# Substitutions in a minibinder against a nuclear transport factor 2 family protein

The target is a nuclear transport factor 2 family protein from Pseudonocardiaceae.

Target sequence: MAADRSGGGRQPGAAVTAVGVEHVRLSYEYLDRSDIDGYGSLFDADAVLHRPGEQEVRGRAEIEAYQARRHQVDRHHVDDVIAAEGRVAVIGRLVGTGGEVGFADFFLLSEHGLLRSQRTFFFAPAD

Starting binder sequence: NFIIMMLKRELQKLVDQFFEIFAANDGPDFPDDIFQEGSDLIAQVVETLKKIHKEEALDRARNGQ

Computed backbone of the complex, before any changes:
């Protein structure tokens, strides 16, 4: 049994957090190949998506519709994942035809490892 | 490598601070000063990752990799 404890008593355990990390990685893969149904299956029914400068998107169906409308999909490149206690932070790059931009995604997981919320920030990539 | 270990501890601390801010403000929107505080923490996370990458590259060079 390889349980990777990150501390704290009442948060989702290491096994649930590890499942959530896999769901986070899958969410990028699904978006990159435009599999909106697979993407949405990773979120809680009442999940919330926060993007900079945009009104929040609340609900799995609304998140699916939002991502479907964006149609154009840059490819996600994950550089680092920092996860503990039902919290997942991702630092990466979105690579597309206009170059690349750094992104940071912060997820809260349900007690079952589904994505409950996602907040995105963008930044200039480091050299 | 002790430097890399210490930098990774700092990284986790910064990430924990970020989540604390957004746990307290996980609503439809939040005040501009809280958004700025979050953005400042992300910049520190990115800088800490740069330091980790640099130290890992130096460690590889010293070990002939």
């Amino acid at each position: 049994m390889a349980a990777d404890r990150s501390g704290g008593g009442r948060q989702p355990g290491a096994a649930v957090t590890a499942v959530g990390v896999e769901h986070v990685r899958l969410s990028y893969e699904y978006l990159d190949r435009s599999d909106i149904d697979g993407y949405g299956s990773l979120f809680d029914a009442d999940a919330v998506l926060h993007r900079p400068g945009e009104q929040e998107v609340r609900g799995r169906a609304e998140i699916e519709a939002y991502q479907a409308r964006r149609h154009q999909v840059d490819r996600h490149h994950v550089d680092d994942v920092i996860a503990a206690e039902g919290r997942v932070a991702v630092i990466g790059r979105l690579v597309g035809t206009g170059g690349e931009v750094g992104f940071a995604d912060f997820f809260l997981l349900s007690e079952h490892g589904l994505l409950r919320s996602q907040r995105t920030f963008f930044f200039a990539p480091a050299d | 490598n002790f430097i890399i270990m210490m930098l990774k501890r700092e990284l986790q601390k910064l990430v924990d601070q970020f989540f604390e801010i957004f746990a307290a403000n996980d609503g439809p929107d939040f005040p501009d000063d809280i958004f700025q505080e979050g953005s400042d923490l992300i910049a520190q996370v990115v800088e800490t990752l740069k330091k980790i990458h640099k130290e890992e590259a130096l460690d590889r060079a010293r070990n002939g990799q």

Every structure here, and every verdict on whether a change strengthens, weakens or preserves binding, is computed rather than measured.

## Val45 to Ile

With Val45 to Ile installed, the binder is predicted to be superior to the starting design. Position 45 lies on the binder's second helix, where valine rests against the target's Ile91. Isoleucine keeps that partner and the same branched shape while adding a carbon, so it probably fills the space beside Ile91 more completely. This variant becomes the incumbent, the best design so far and the base for further substitutions.

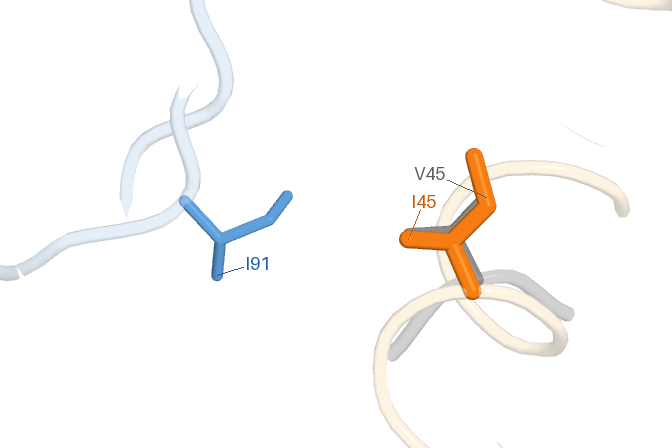
Val45 to Ile beside the target's Ile91, with the old side chain in gray, the new one in orange and the target in blue. In every panel, a dashed line is a polar contact in that particular model; the text goes by what most predictions agree on, which may be fewer bonds.

## Phe30 to Tyr

Against the target, the Phe30 to Tyr variant is expected to perform on par with the incumbent. Either ring, extending from the loop between the binder's helices, lies against the target's Arg119. Elsewhere, the binder's Phe18 gains contact with Arg119, while its Glu20 loses a salt bridge to the target's Arg87. The added hydroxyl seems to offer no net advantage, and Phe30 stays.

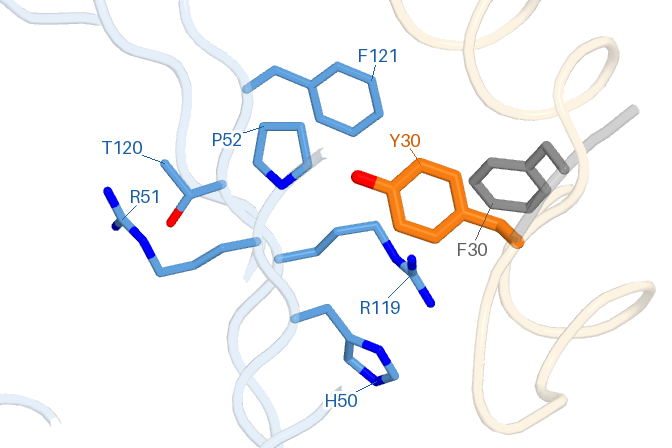
Phe30 to Tyr, with target residues including His50, Pro52, Arg119 and Phe121.

## Val15 to Ala

Were the binder to take on Val15 to Ala, the predicted result would be a large loss of binding. Valine, on the first helix, fits against the target's Ile82 and Ala89. Alanine only grazes Ile82 and no longer reaches Ala89. Trimming the side chain to a single methyl group likely leaves a gap over this hydrophobic patch, and the incumbent keeps Val15.

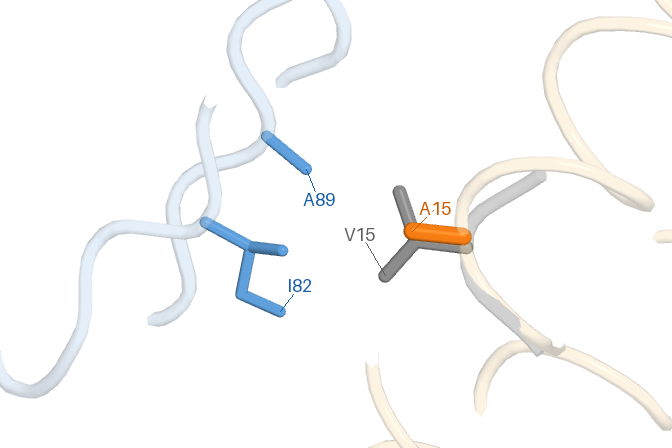
Val15 to Ala beside the target's Ile82 and Ala89.

## Phe18 to Val

What Phe18 to Val does to modelled binding is improve it. From the first helix, phenylalanine touches the target's Phe106 and Phe121, whereas valine reaches only Phe106. The contacts alone do not explain the gain. One possibility is that the large ring crowds an already aromatic surface, and a compact side chain lets the helix settle more comfortably. Val18 joins Ile45 in the incumbent.

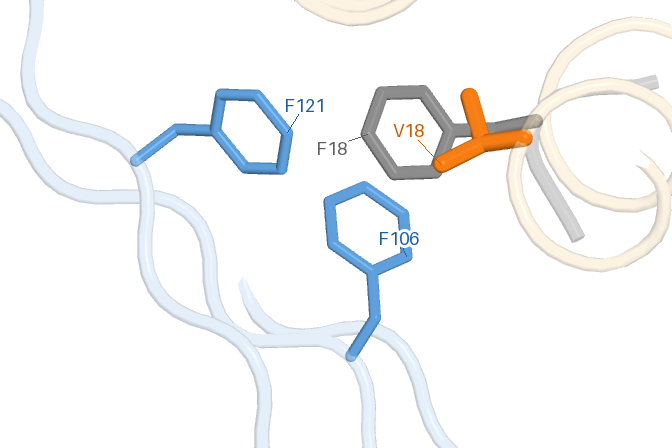
Phe18 to Val beside the target's Phe106 and Phe121.

## Phe22 to Leu and Phe30 to Leu

Applied together to the incumbent, Phe22 to Leu and Phe30 to Leu are predicted to favor binding. On the first helix, Leu22 preserves the phenylalanine's contacts with the target's Phe106, Arg119 and Phe121. In the loop, Leu30 still meets Arg119 and now reaches Phe121 as well. The binder's Ile45, meanwhile, loses a contact with the target's Phe106.

Leucine is hydrophobic but smaller than phenylalanine, and it may fit more easily around the target's rings. Neither substitution is tested alone, so the credit belongs to the pair, and both are carried forward.

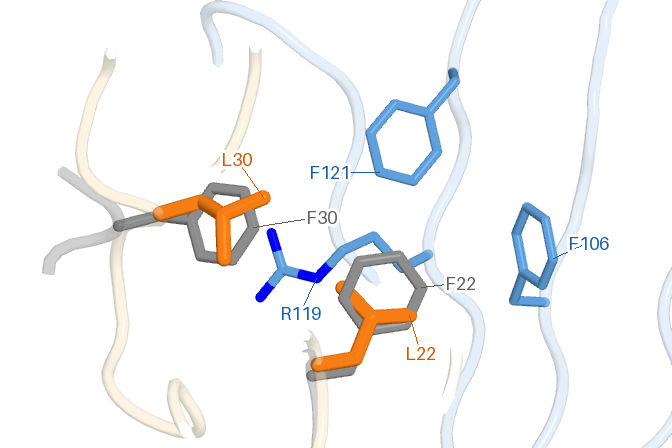
Phe22 to Leu and Phe30 to Leu around the target's Phe106, Arg119 and Phe121.

## Leu49 to Pro

The Leu49 to Pro change hurts predicted binding. Leucine, on the second helix, spans the target's Asp80 and Ile91, but proline retains only Asp80. Proline also lacks the amide hydrogen that a helix uses for backbone hydrogen bonding, so distortion may add to the cost of losing Ile91. The binder's Gly27 gains a backbone hydrogen bond to the target's Arg119, and its Ile45 regains the target's Phe106, but these apparently do not compensate. Leu49 stays.

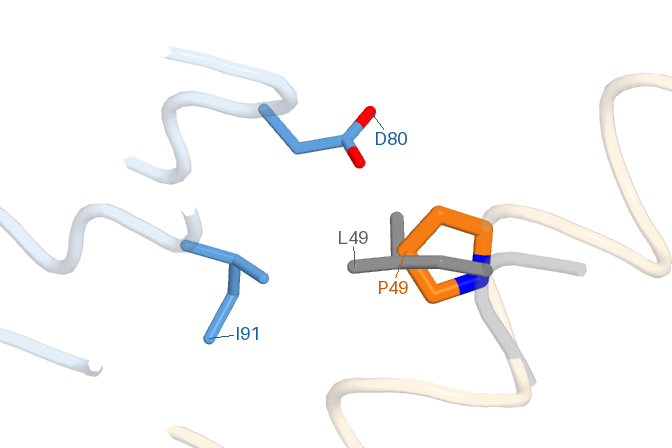
Leu49 to Pro beside the target's Asp80 and Ile91.

## Leu49 to Phe

With Leu49 to Phe installed, the binder is expected to be inferior to the incumbent. Like proline, phenylalanine touches the target's Asp80 but gives up Ile91. This residue is hydrophobic and compatible with a helix, so the lost Ile91 contact is the simplest explanation common to both variants. A larger side chain does not necessarily reach the same partners, and leucine is again retained.

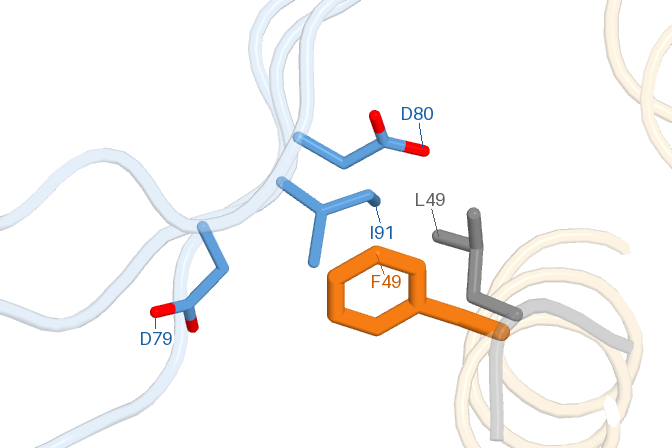
Leu49 to Phe with the target's Asp79, Asp80 and Ile91.

## Pro28 to Glu and His53 to Lys

The variant combining Pro28 to Glu and His53 to Lys performs on par with the incumbent in the predictions. In the loop, Pro28 leans on the target's Glu56, whereas Glu28 makes a backbone hydrogen bond to the target's Arg119. The binder's neighboring Asp29 gains a hydrogen bond to the target's His50.

On the second helix, the hydrogen bond from His53 to the target's Asp80 becomes a salt bridge from lysine. These may be roughly even trades, or the two substitutions may offset each other. Neither is kept.

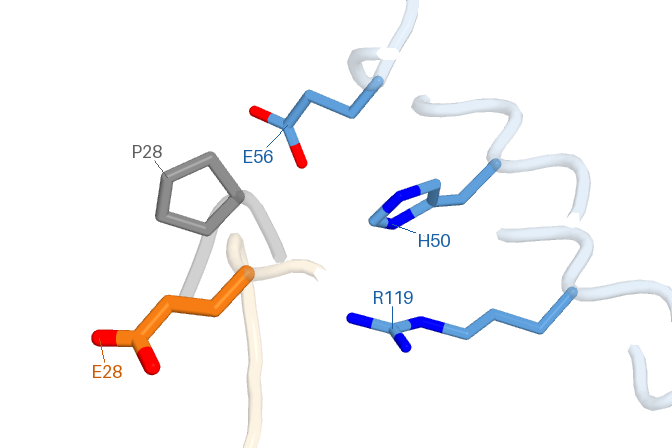
Pro28 to Glu with the target's His50, Glu56 and Arg119.

## Phe19 to Ala and Ile45 to Leu

Were the binder to adopt Phe19 to Ala and Ile45 to Leu, the computed result would be a severe loss of binding. In the incumbent, Phe19 on the first helix nestles among the target's Arg87, Val88, Phe106, Phe107 and Leu108, while Ile45 meets the target's Ile91.

The variant cannot be placed reliably on the target, so its new contacts are unknown. Removing such a well-surrounded ring is a plausible cause, but the altered branching at position 45 could also contribute. Both substitutions are dropped.

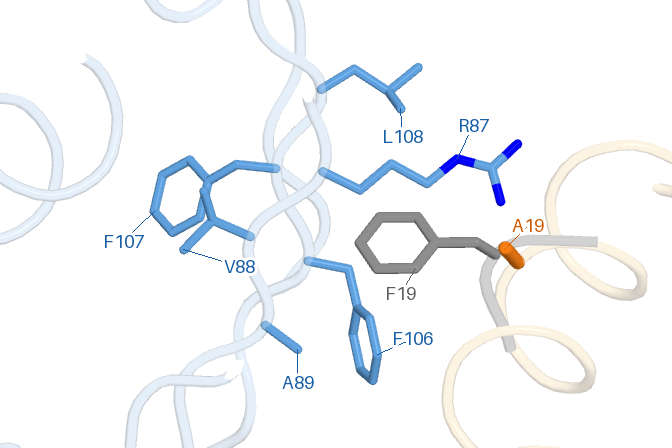
Phe19 to Ala, with target residues including Arg87, Val88, Phe106 and Leu108.

## Asp26 to Pro

What Asp26 to Pro does to predicted binding is essentially nothing. The loop aspartate has no lasting contact with the target. With proline in its place, the binder's backbone at positions 26 and 27 forms hydrogen bonds to the target's Arg119. Such bonds may do little more than replace bonds to water, and the incumbent keeps Asp26.

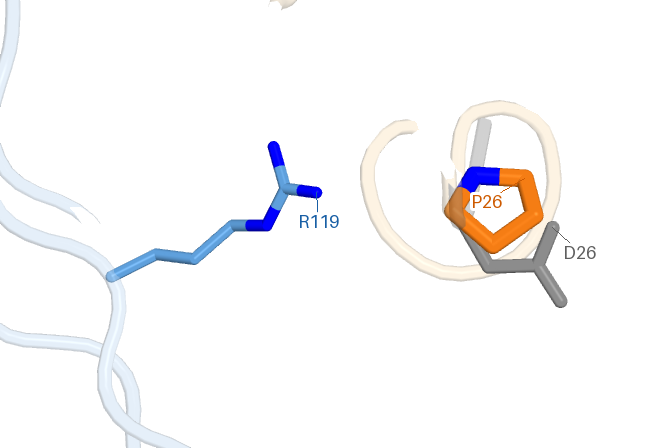
Asp26 to Pro near the target's Arg119.

## Asp16 to Gln

Applied to the incumbent, Asp16 to Gln is modelled as binding-neutral. Aspartate on the first helix forms a salt bridge with the target's Arg87, while the uncharged glutamine finds no consistent partner. This suggests that the bridge contributes little overall, as often happens when water competes for both charges. Asp16 remains.

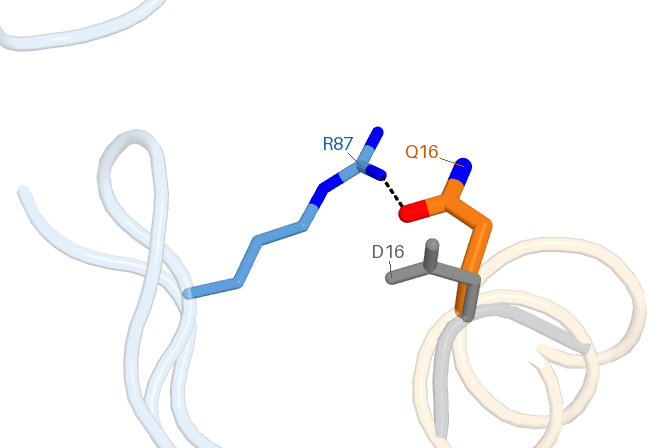
Asp16 to Gln near the target's Arg87.

## Pro28 to Glu and Asp29 to Pro

The combined Pro28 to Glu and Asp29 to Pro change is neutral for computed binding. Position 28 exchanges its contact with the target's Glu56 for glancing approaches to His50, Glu56 and Arg119. The binder's Asp29 only brushes the target's Glu54, and Pro29 has no persistent partner. This stretch of loop appears to tolerate moving its proline along by one position, but the incumbent is unchanged.

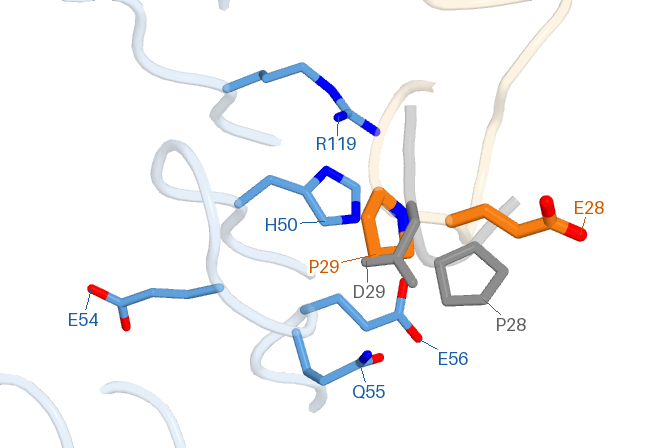
Pro28 to Glu and Asp29 to Pro, with target residues including His50, Glu54, Glu56 and Arg119.

## Phe19 to Trp and Leu49 to Lys

With Phe19 to Trp and Leu49 to Lys installed, the binder is predicted to be far inferior. Tryptophan touches the same target residues as phenylalanine. Lysine stays against the target's Asp80 and forms a salt bridge with it, but loses Ile91. The binder's Val15 also parts from the target's Ala89, and its His53 no longer hydrogen bonds to Asp80.

The loss of Ile91 echoes the other variants at position 49, while the bulkier tryptophan might displace the first helix. Their effects cannot be separated here, and neither substitution is carried forward.

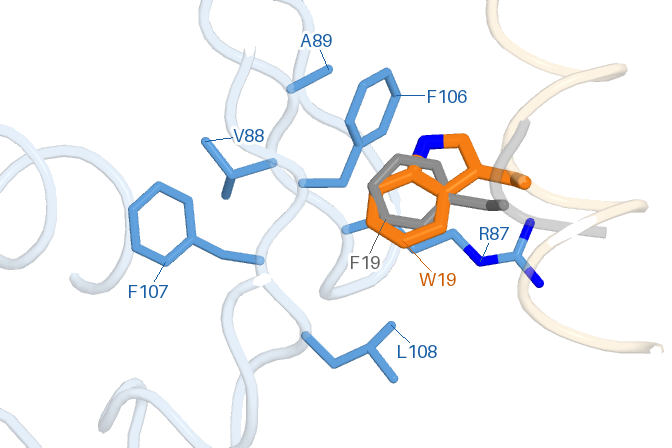
Phe19 to Trp, with target residues including Arg87, Ala89, Phe106 and Leu108.

## Glu20 to Asp

Against the target, the Glu20 to Asp variant is expected to match the incumbent. At this stage Glu20, on the first helix, has no stable target contact, whereas the shorter aspartate forms a salt bridge with the target's Arg87. The binder's Gly27 also gains a backbone hydrogen bond to the target's Arg119. Adding a bridge to Arg87 seems to matter as little as removing one, and Glu20 stays.

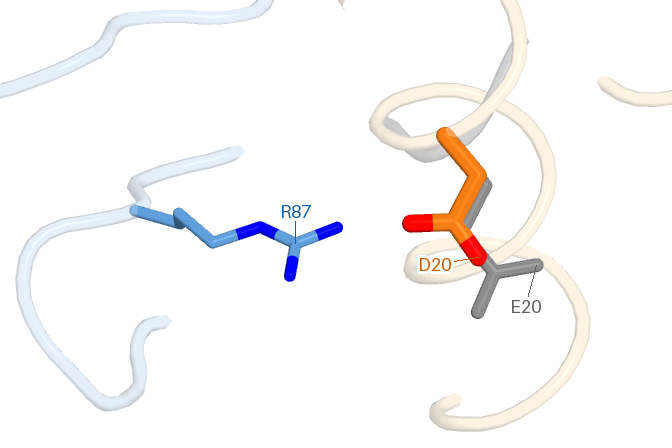
Glu20 to Asp near the target's Arg87.

## Gly27 to Lys

Were the binder to take on Gly27 to Lys, the predicted result would be no appreciable change in binding. The loop glycine skims the target's Glu56 and Arg119. Lysine hydrogen bonds to Arg119 through its backbone, so the new charge has no evident role. Elsewhere, the binder's Phe35 loses contact with the target's Pro52. Gly27 is retained.

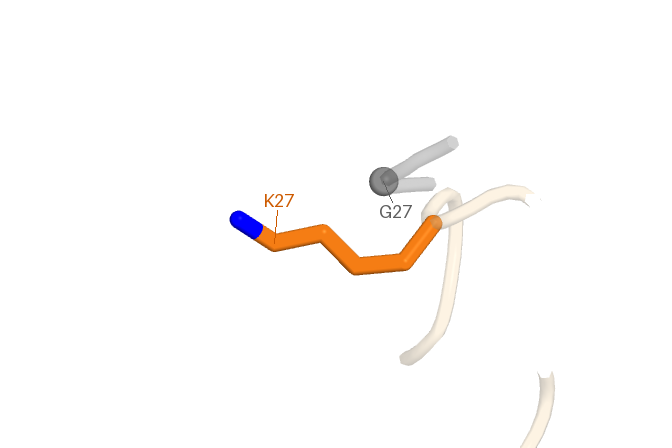
Gly27 to Lys, with no target residue close enough to be drawn.

## Asp16 to Asn

Relative to the incumbent, Asp16 to Asn does essentially nothing to modelled binding. Asparagine is about the size of aspartate but uncharged, and the salt bridge to the target's Arg87 dwindles to a faint contact. Together with the glutamine variant, this suggests that the charge at position 16 is dispensable. The incumbent stands.

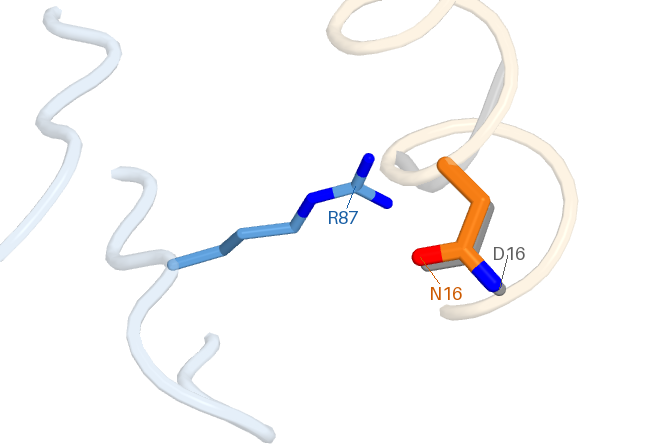
Asp16 to Asn near the target's Arg87.

## The top-ranked design

The best design carries Phe18 to Val, Phe22 to Leu, Phe30 to Leu and Val45 to Ile. It is predicted to bind far better than the starting design, and its interface is modelled with confidence.

Final binder sequence: NFIIMMLKRELQKLVDQVFEILAANDGPDLPDDIFQEGSDLIAQIVETLKKIHKEEALDRARNGQ

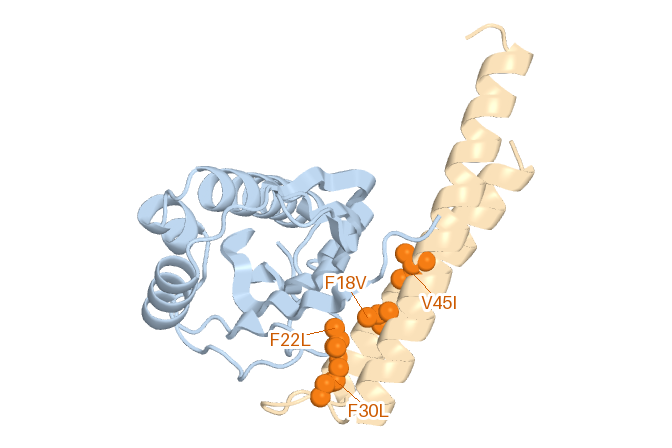
The whole final complex, with the target in pale blue, the binder in pale orange and the side chains that differ from the start as orange spheres.

## What this target wants from a binder

The predictions favor well-fitted hydrophobic side chains laid across the target's strands. On the binder's first helix, Val15 covers the target's Ile82 and Ala89, with Leu11 also meeting Ile82, and Phe19 sits among the target's Arg87, Phe106 and Leu108. Around the target's Phe106 and Phe121, smaller aliphatic residues are preferred to phenylalanine: valine at binder position 18, and leucines at 22 and 30 as a pair.

On the second helix, the predictions favor isoleucine at 45 and leucine at 49, both against the target's Ile91. The binder's Phe35, Ile42 and Val46 extend the hydrophobic face over the target's Phe121 and Phe123, although no variant tests them.

The changes to avoid, by these predictions, are shrinking Val15 to alanine and replacing Leu49 with a residue that loses Ile91. Phe19 is prudent to keep, though both of its replacements come with a second substitution. Rearranging salt bridges to the target's Arg87, or adding loop hydrogen bonds to its Arg119, leaves predicted binding about where it is.